Editing an antibody Fv against a monooxygenase

The target was a monooxygenase, or possibly one domain of it. The site centred on a short helix and its neighbouring loops, where hydrophobic side chains lay among acidic ones.

Target sequence: MSSTEEQAFDYVGIALGRSVEGDALAEALAEGEGVELVPQASYWEVKARGRLRLDFEELSEATGLDVDSELIQVLMSTYYGRMVNTDEAILLFHDPLEAMEYM

Starting Fv: VH: QVQLQESGPGLVAPSQSLSITCTVSGFSLTSNYVNWVRQPPGKGLEWLGMIFSKGQTYYNSALKSRLSISKDNSKSQVFLKMNSLHTDDTARYYCARYKDASLDYWGQGTTLTVSS VL: DIVLTQSPASLSASVGETVTITCRASGNLYNYVAWYQQKQGKSPQLLVYSAALLADGVPSRFSGSGSGTQYSLKINSLQPEDFGSYYCQHVSDGSLTFGGGTKLEIK

Predicted complex (target, then binder):
Amino acid sequence: MSSTEEQAFDYVGIALGRSVEGDALAEALAEGEGVELVPQASYWEVKARGRLRLDFEELSEATGLDVDSELIQVLMSTYYGRMVNTDEAILLFHDPLEAMEYM
Amino acid sequence: QVQLQESGPGLVAPSQSLSITCTVSGFSLTSNYVNWVRQPPGKGLEWLGMIFSKGQTYYNSALKSRLSISKDNSKSQVFLKMNSLHTDDTARYYCARYKDASLDYWGQGTTLTVSS
Amino acid sequence: DIVLTQSPASLSASVGETVTITCRASGNLYNYVAWYQQKQGKSPQLLVYSAALLADGVPSRFSGSGSGTQYSLKINSLQPEDFGSYYCQHVSDGSLTFGGGTKLEIK
Repeated sequence: MSSTEEQAFDYVGIALGRSVEGDALAEALAEGEGVELVPQASYWEVKARGRLRLDFEELSEATGLDVDSELIQVLMSTYYGRMVNTDEAILLFHDPLEAMEYM
Repeated sequence: QVQLQESGPGLVAPSQSLSITCTVSGFSLTSNYVNWVRQPPGKGLEWLGMIFSKGQTYYNSALKSRLSISKDNSKSQVFLKMNSLHTDDTARYYCARYKDASLDYWGQGTTLTVSS
Repeated sequence: DIVLTQSPASLSASVGETVTITCRASGNLYNYVAWYQQKQGKSPQLLVYSAALLADGVPSRFSGSGSGTQYSLKINSLQPEDFGSYYCQHVSDGSLTFGGGTKLEIK
């Protein structure tokens, strides 16, 4: 096996339950550059390398929902990465120091 | 091309202060972090501190009382100041860029000798 | 603060051999581990980050592994240009720590 094997330790992501709202959020997030949408049996996995931004205003416009931190947390079953909750967005960072700049 | 280059006084007397400048190119200090590391002759690497893109600083706790890191974003320069020098501060001083929990680019280093 | 202990402190090996250098930590590093090579008289150069990812331009004979409190750097098929010192490094809580180093001499 050549040097092409890669361990993807630097991904961050969330699991969104399948529902009308969860599907809409997953599809909206998948339009973002570098965002991957991975279908699973009972949820969507939404992931990106290094960081993922769940912007409330952008998601609200894209889905027609009133997206905020509480809606996302109701629909999200789990996440991986370092989560920061702000007034405008939920942010996920792989890097420990980048998350610190928001704290 | 990412580059960092240190410049400093070379020789300083004990009890005086050190000022070393790190000049960077190929990246912006407004979106990157820079670290200072030193290496005494024949010894290992010792982290001194870092400055974040927004200007927050963190220091090696053993040296914090004598260290100050600052920067000038418009000149692409990071500054290390160290007070109350003694001969144990003789070392090669490096600046290095932080990325992905590591230091991906290093300067060539500048040697400081503390001697009477 | 996390303490990193490297072993061995020094070793000698022949060209073509495989060597392994170990970094042990006083607490979980969560794979935030980097490895550096420093040739005599030169600046350190990044080899591995995030425990197992190779930096650009690093030969595939280098590999990193580990989890939790123990991490390793492996050099397969040792070449003459691999001699020098090797350091592990961790970052957390606004601090950065190096291991004590391992000096590799080629016979």

Antibody residues are marked HC (heavy chain) or LC (light chain) and numbered sequentially along each chain; unmarked residues belong to the target. Every structure was predicted, and every binding outcome was computed from those models rather than measured.

The first variant combined HC glutamine 56 to arginine, HC aspartate 100 to tyrosine, HC alanine 101 to threonine and LC tyrosine 30 to glutamate. HC Gln56 had grazed Glu101, and LC Tyr30 had lacked a steady partner. In CDR-H3, HC Asp100 had brushed Asp95, to which the HC Ala101 backbone hydrogen-bonded. Predicted binding was improved, and this became the working design. HC Arg56 bonded to the Met103 backbone, HC Tyr100 bonded to Asp10 and lay against Gly50 and His94, HC Thr101 added packing on Asp95, and LC Glu30 formed a salt bridge with Arg82. Better charge matching may have helped, though no edit was isolated.

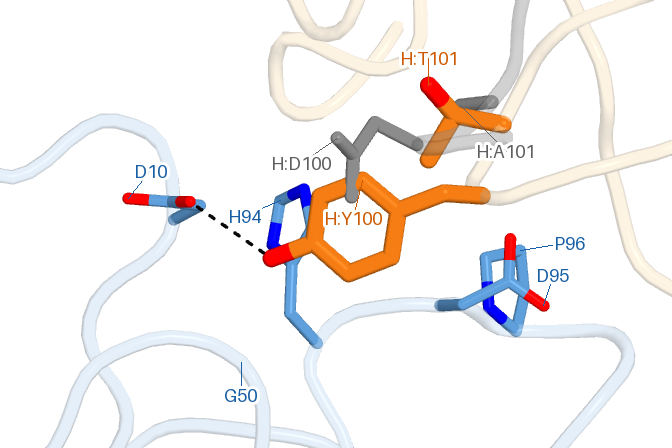
HC aspartate 100 to tyrosine and alanine 101 to threonine near Asp10, Gly50, His94 and Asp95, with old side chains gray, new ones orange and target residues blue. Each close-up shows one of several predicted models, with close polar atoms joined by dashes; only those that persist from model to model count as bonds in the text.

Next came HC phenylalanine 52 to isoleucine, HC serine 53 to proline, HC tyrosine 98 to glutamate and LC serine 50 to alanine. HC Phe52 had rested on Leu97 and Glu101, while the other three had hydrogen-bonded to Glu101, Asp95 and His94, respectively. The variant scored far below the working design. It could not be placed reliably on the target, so its contacts were unknown. Removing hydroxyls and bringing an acid near Asp95 were plausible causes.

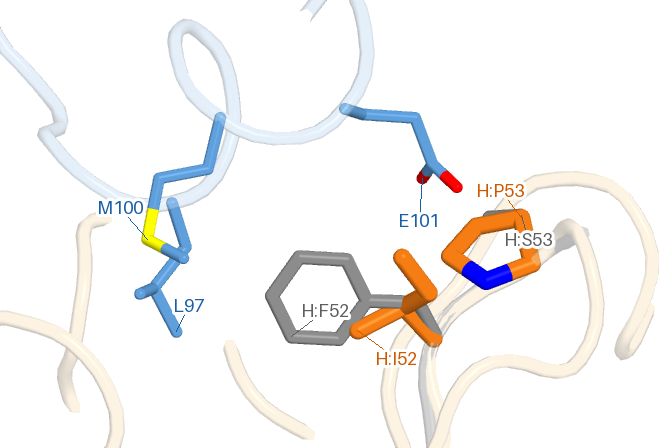
HC phenylalanine 52 to isoleucine and serine 53 to proline, laid onto the earlier pose beside Leu97, Met100 and Glu101.

HC tyrosine 98 to asparagine, made alone, replaced a CDR-H3 ring that had bonded to Asp95 and packed against both it and Leu97. Predicted binding was reduced. HC Asn98 kept only the Leu97 contact and the pose shifted, probably because the shorter side chain could not span both partners.

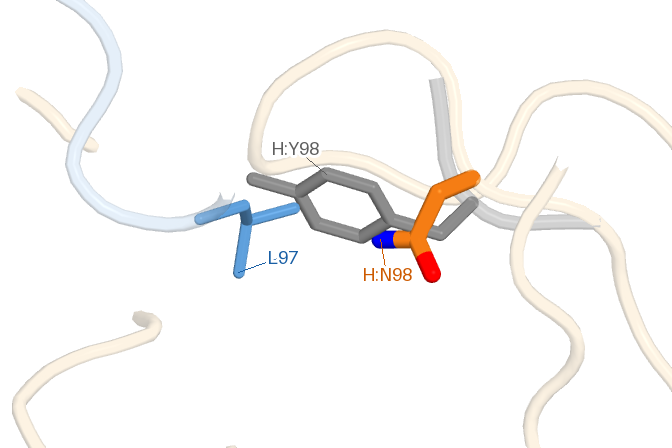
HC tyrosine 98 to asparagine beside Leu97, with the old binder laid onto the new pose.

In CDR-L3, LC glycine 94 to tyrosine put a ring where glycine had only skimmed Leu97 and Met100. The edit was predicted to be damaging. LC Tyr94 settled against Met100, but HC Tyr58 lost that residue and HC Tyr100 lost Asp10, suggesting that the added bulk disturbed the wider fit.

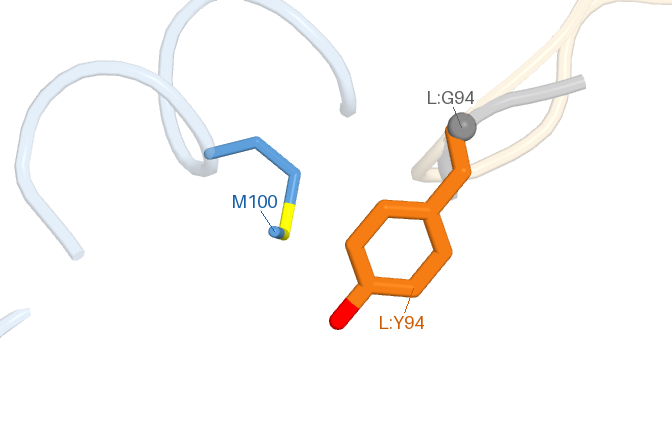
LC glycine 94 to tyrosine beside Met100.

Another variant joined HC tyrosine 98 to tryptophan, HC threonine 101 to asparagine, LC asparagine 31 to threonine and LC serine 92 to histidine. Both HC residues had held Asp95, LC Asn31 had touched Phe9, and LC Ser92 had grazed Leu97. This combination scored below the working design. HC Trp98 kept the tyrosine's contacts and HC Asn101 added a bond to His94, but the pose moved, LC Thr31 left Phe9, and LC Tyr32 lost its bonds to Arg82 and His94. Those losses may have outweighed the gains, though no single edit could be blamed.

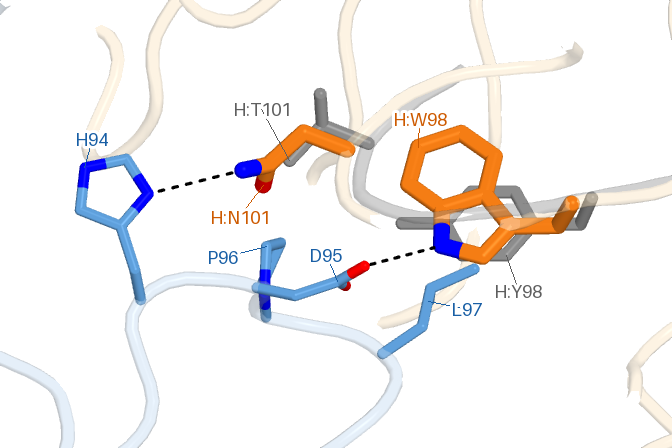
HC threonine 101 to asparagine and tyrosine 98 to tryptophan near His94, Asp95, Pro96 and Leu97.

HC tyrosine 98 to histidine offered a smaller ring to the tyrosine's partners, Asp95 and Leu97. Predicted binding was greatly reduced. HC His98 still bonded to Asp95, but neither it nor HC Tyr33 packed against Leu97 any longer. The hydrogen bond alone was apparently not enough.

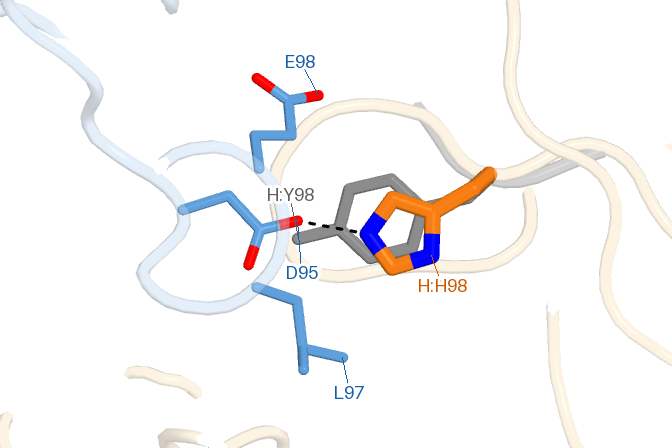
HC tyrosine 98 to histidine near Asp95, Leu97 and Glu98, with the old binder laid onto the new pose.

In CDR-H1, HC tyrosine 33 to phenylalanine took the hydroxyl from a residue that had covered Leu97 and Glu101 and hydrogen-bonded to the latter. Predicted binding was essentially unchanged, and the edit was not kept. HC Phe33 retained the packing and also reached Glu98, while HC Tyr100 lost Asp10 and Gly50. The hydroxyl seemed dispensable, or else new packing made up for it.

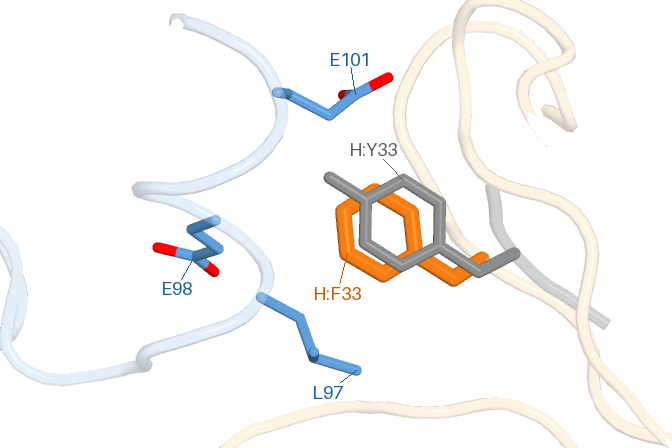
HC tyrosine 33 to phenylalanine beside Leu97, Glu98 and Glu101.

HC tyrosine 33 to lysine exchanged the same ring on Leu97 and Glu101 for a flexible, positive side chain. The variant scored above the working design and replaced it. HC Lys33 packed against both residues and formed a salt bridge with Glu101, although HC Lys54 let go of that glutamate and the HC Thr101 backbone lost Asp95. Lysine probably suited the spot because its hydrocarbon stem could cover the leucine while its tip paired with the acid.

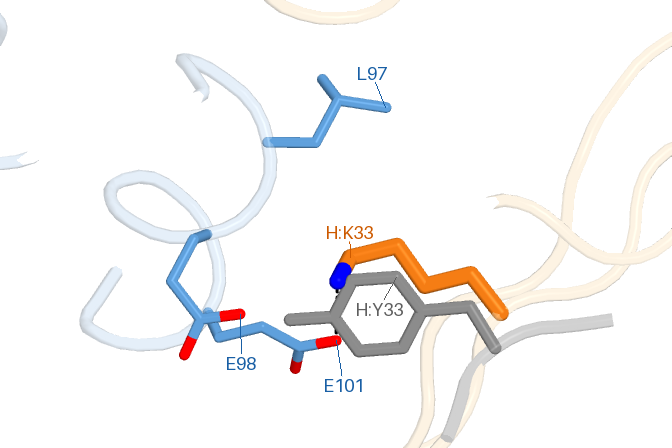
HC tyrosine 33 to lysine beside Leu97, Glu98 and Glu101.

LC tyrosine 32 to leucine altered a CDR-L1 residue that had leaned on Arg82, His94 and Pro96 and bonded to the His94 backbone. It was predicted to be advantageous and was carried forward. LC Leu32 kept the packing on His94 and Pro96. Meanwhile HC Thr101 regained its backbone bond to Asp95, HC Tyr100 met Asp95 too, and LC Asn31 bonded to the Phe9 backbone. The smaller side chain may have let neighbouring loops settle closer.

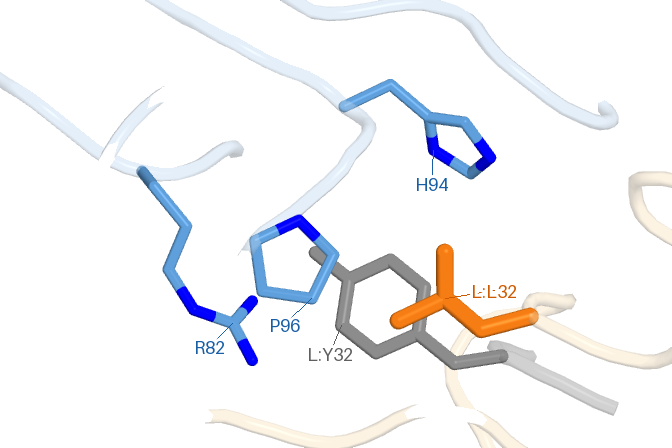
LC tyrosine 32 to leucine near Arg82, His94 and Pro96.

In CDR-L2, LC alanine 51 to phenylalanine enlarged a side chain that had sat against Phe9. Predicted binding was reduced. The new ring still touched Phe9, but LC Asn31 lost its bond there and LC Ala52 lost its packing, which suggested crowding.

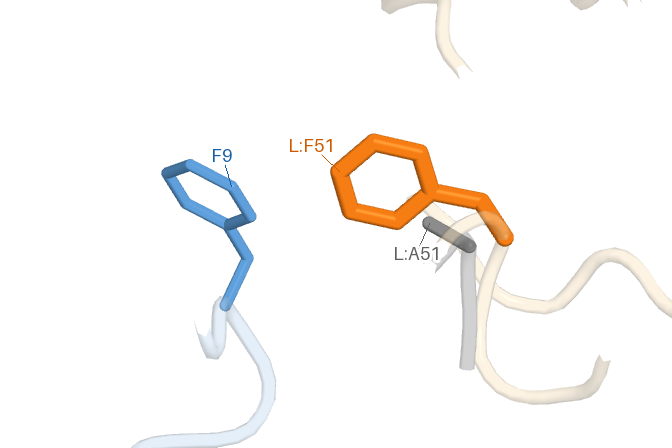
LC alanine 51 to phenylalanine beside Phe9.

LC glycine 94 to aspartate placed an acid where glycine had lightly brushed Leu97 and Met100. The edit was predicted to be tolerated but was not adopted. LC Asp94 hardly reached Leu97, and LC Asp93 took over the Met100 contact from HC Tyr58, perhaps an even trade.

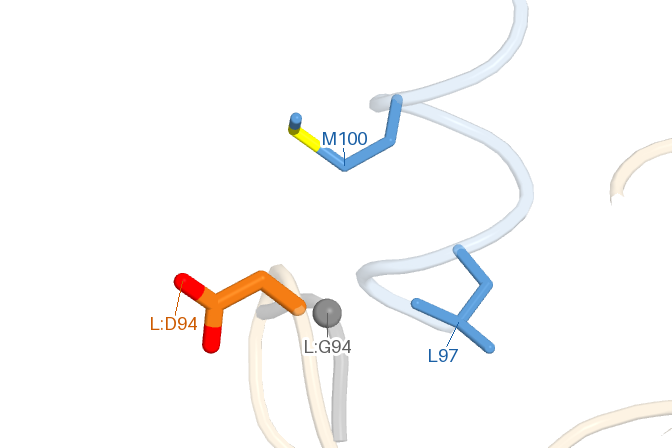
LC glycine 94 to aspartate near Leu97 and Met100.

HC serine 53 to threonine added a methyl group to a CDR-H2 residue that had hydrogen-bonded to Glu101. This variant scored about level with the working design, so serine stayed. HC Thr53 kept the bond and added packing and a backbone bond to Glu101. Further contact with an already well-held residue apparently added little.

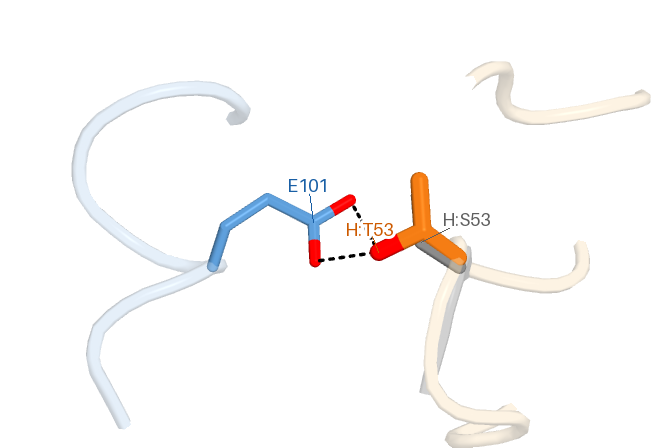
HC serine 53 to threonine beside Glu101.

HC tyrosine 58 to phenylalanine, HC tyrosine 98 to isoleucine, LC glutamate 30 to serine and LC serine 50 to asparagine were made together. HC Tyr58 had touched Met100, HC Tyr98 had held Asp95 and Leu97, and the LC residues had paired with Arg82 and His94, respectively. Predicted binding was sharply reduced. HC Phe58 kept Met100, but HC Ile98 reached only Leu97, both edited LC residues lost steady contact, and the shifted pose lacked the HC Lys33 salt bridge. Losing several polar anchors at once was the likely cause.

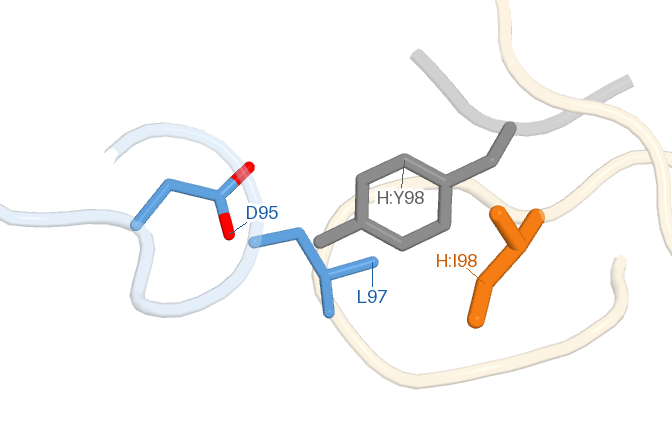
HC tyrosine 98 to isoleucine near Asp95 and Leu97.

LC aspartate 93 to tyrosine replaced a CDR-L3 residue that had formed a salt bridge with Arg82. Predicted binding was about the same, and aspartate was retained. LC Tyr93 spread across Arg82, Pro96, Met100 and Met103, while HC Ser53 lost its bond to Glu101. Broader packing may have balanced the lost polar contacts.

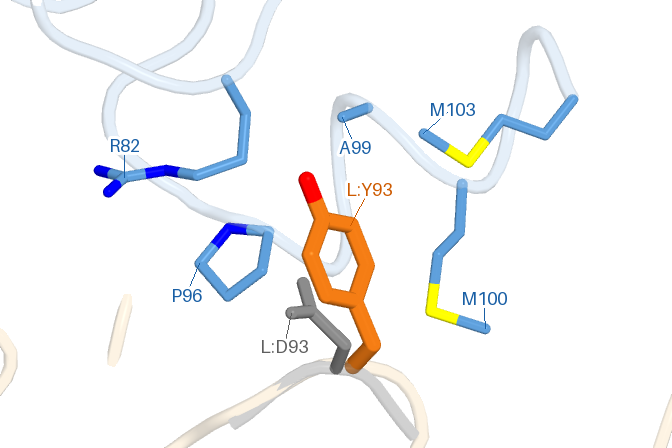
LC aspartate 93 to tyrosine near Arg82, Pro96, Met100 and Met103.

HC lysine 33 to histidine changed the residue that had lain on Leu97 and paired its charge with Glu101. The variant scored below the working design. HC His33 preserved the packing, but a hydrogen bond replaced the salt bridge. Since histidine is mostly neutral, this pointed to charge as lysine's advantage.

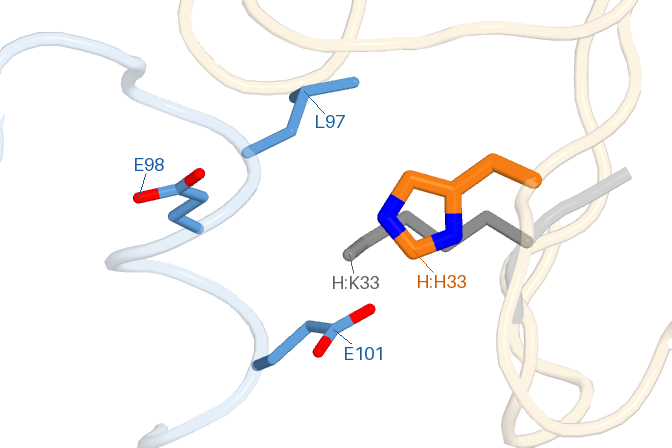
HC lysine 33 to histidine beside Leu97, Glu98 and Glu101.

LC serine 92 to threonine modified a CDR-L3 residue at the fringe of Pro96 and Leu97. It was predicted to be tolerated, with no clear gain, and was left out. LC Thr92 only grazed those residues and Arg82, probably too lightly to matter.

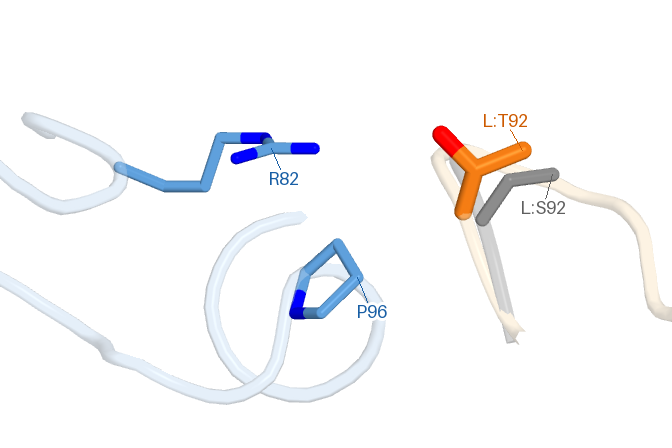
LC serine 92 to threonine near Arg82 and Pro96.

The best design overall carried HC Lys33, Arg56, Tyr100 and Thr101, together with LC Glu30 and Leu32. It scored far above the starting Fv, and its interface was predicted with confidence.

Final Fv: VH: QVQLQESGPGLVAPSQSLSITCTVSGFSLTSNKVNWVRQPPGKGLEWLGMIFSKGRTYYNSALKSRLSISKDNSKSQVFLKMNSLHTDDTARYYCARYKYTSLDYWGQGTTLTVSS VL: DIVLTQSPASLSASVGETVTITCRASGNLENLVAWYQQKQGKSPQLLVYSAALLADGVPSRFSGSGSGTQYSLKINSLQPEDFGSYYCQHVSDGSLTFGGGTKLEIK

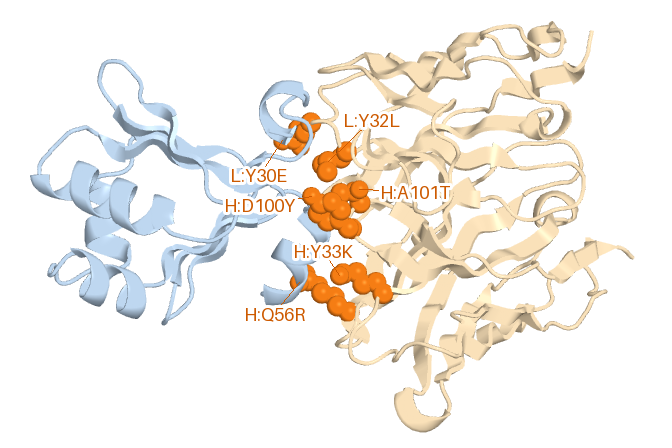
The final complex, with the target pale blue, the binder pale orange and side chains that differ from the start as orange spheres.

The predictions favored hydrophobic cover for Leu97 and Met100, supplied by HC Met50, HC Phe52, HC Tyr58 and LC Val91, with matched charges around it: lysine at HC 33 for Glu101, and acids at LC 30 and LC 93 for Arg82, although tyrosine served about as well at LC 93. They favored tyrosine at HC 98 to span Asp95 and Leu97, and leucine over tyrosine at LC 32 against His94 and Pro96. HC Tyr100 and HC Thr101 also held Asp95, though their individual worth, like that of LC Glu30, was never isolated. The things to avoid were replacing HC Tyr98, trading the charge at HC 33 for histidine, putting large rings at LC 51 or LC 94, and removing several polar anchors together.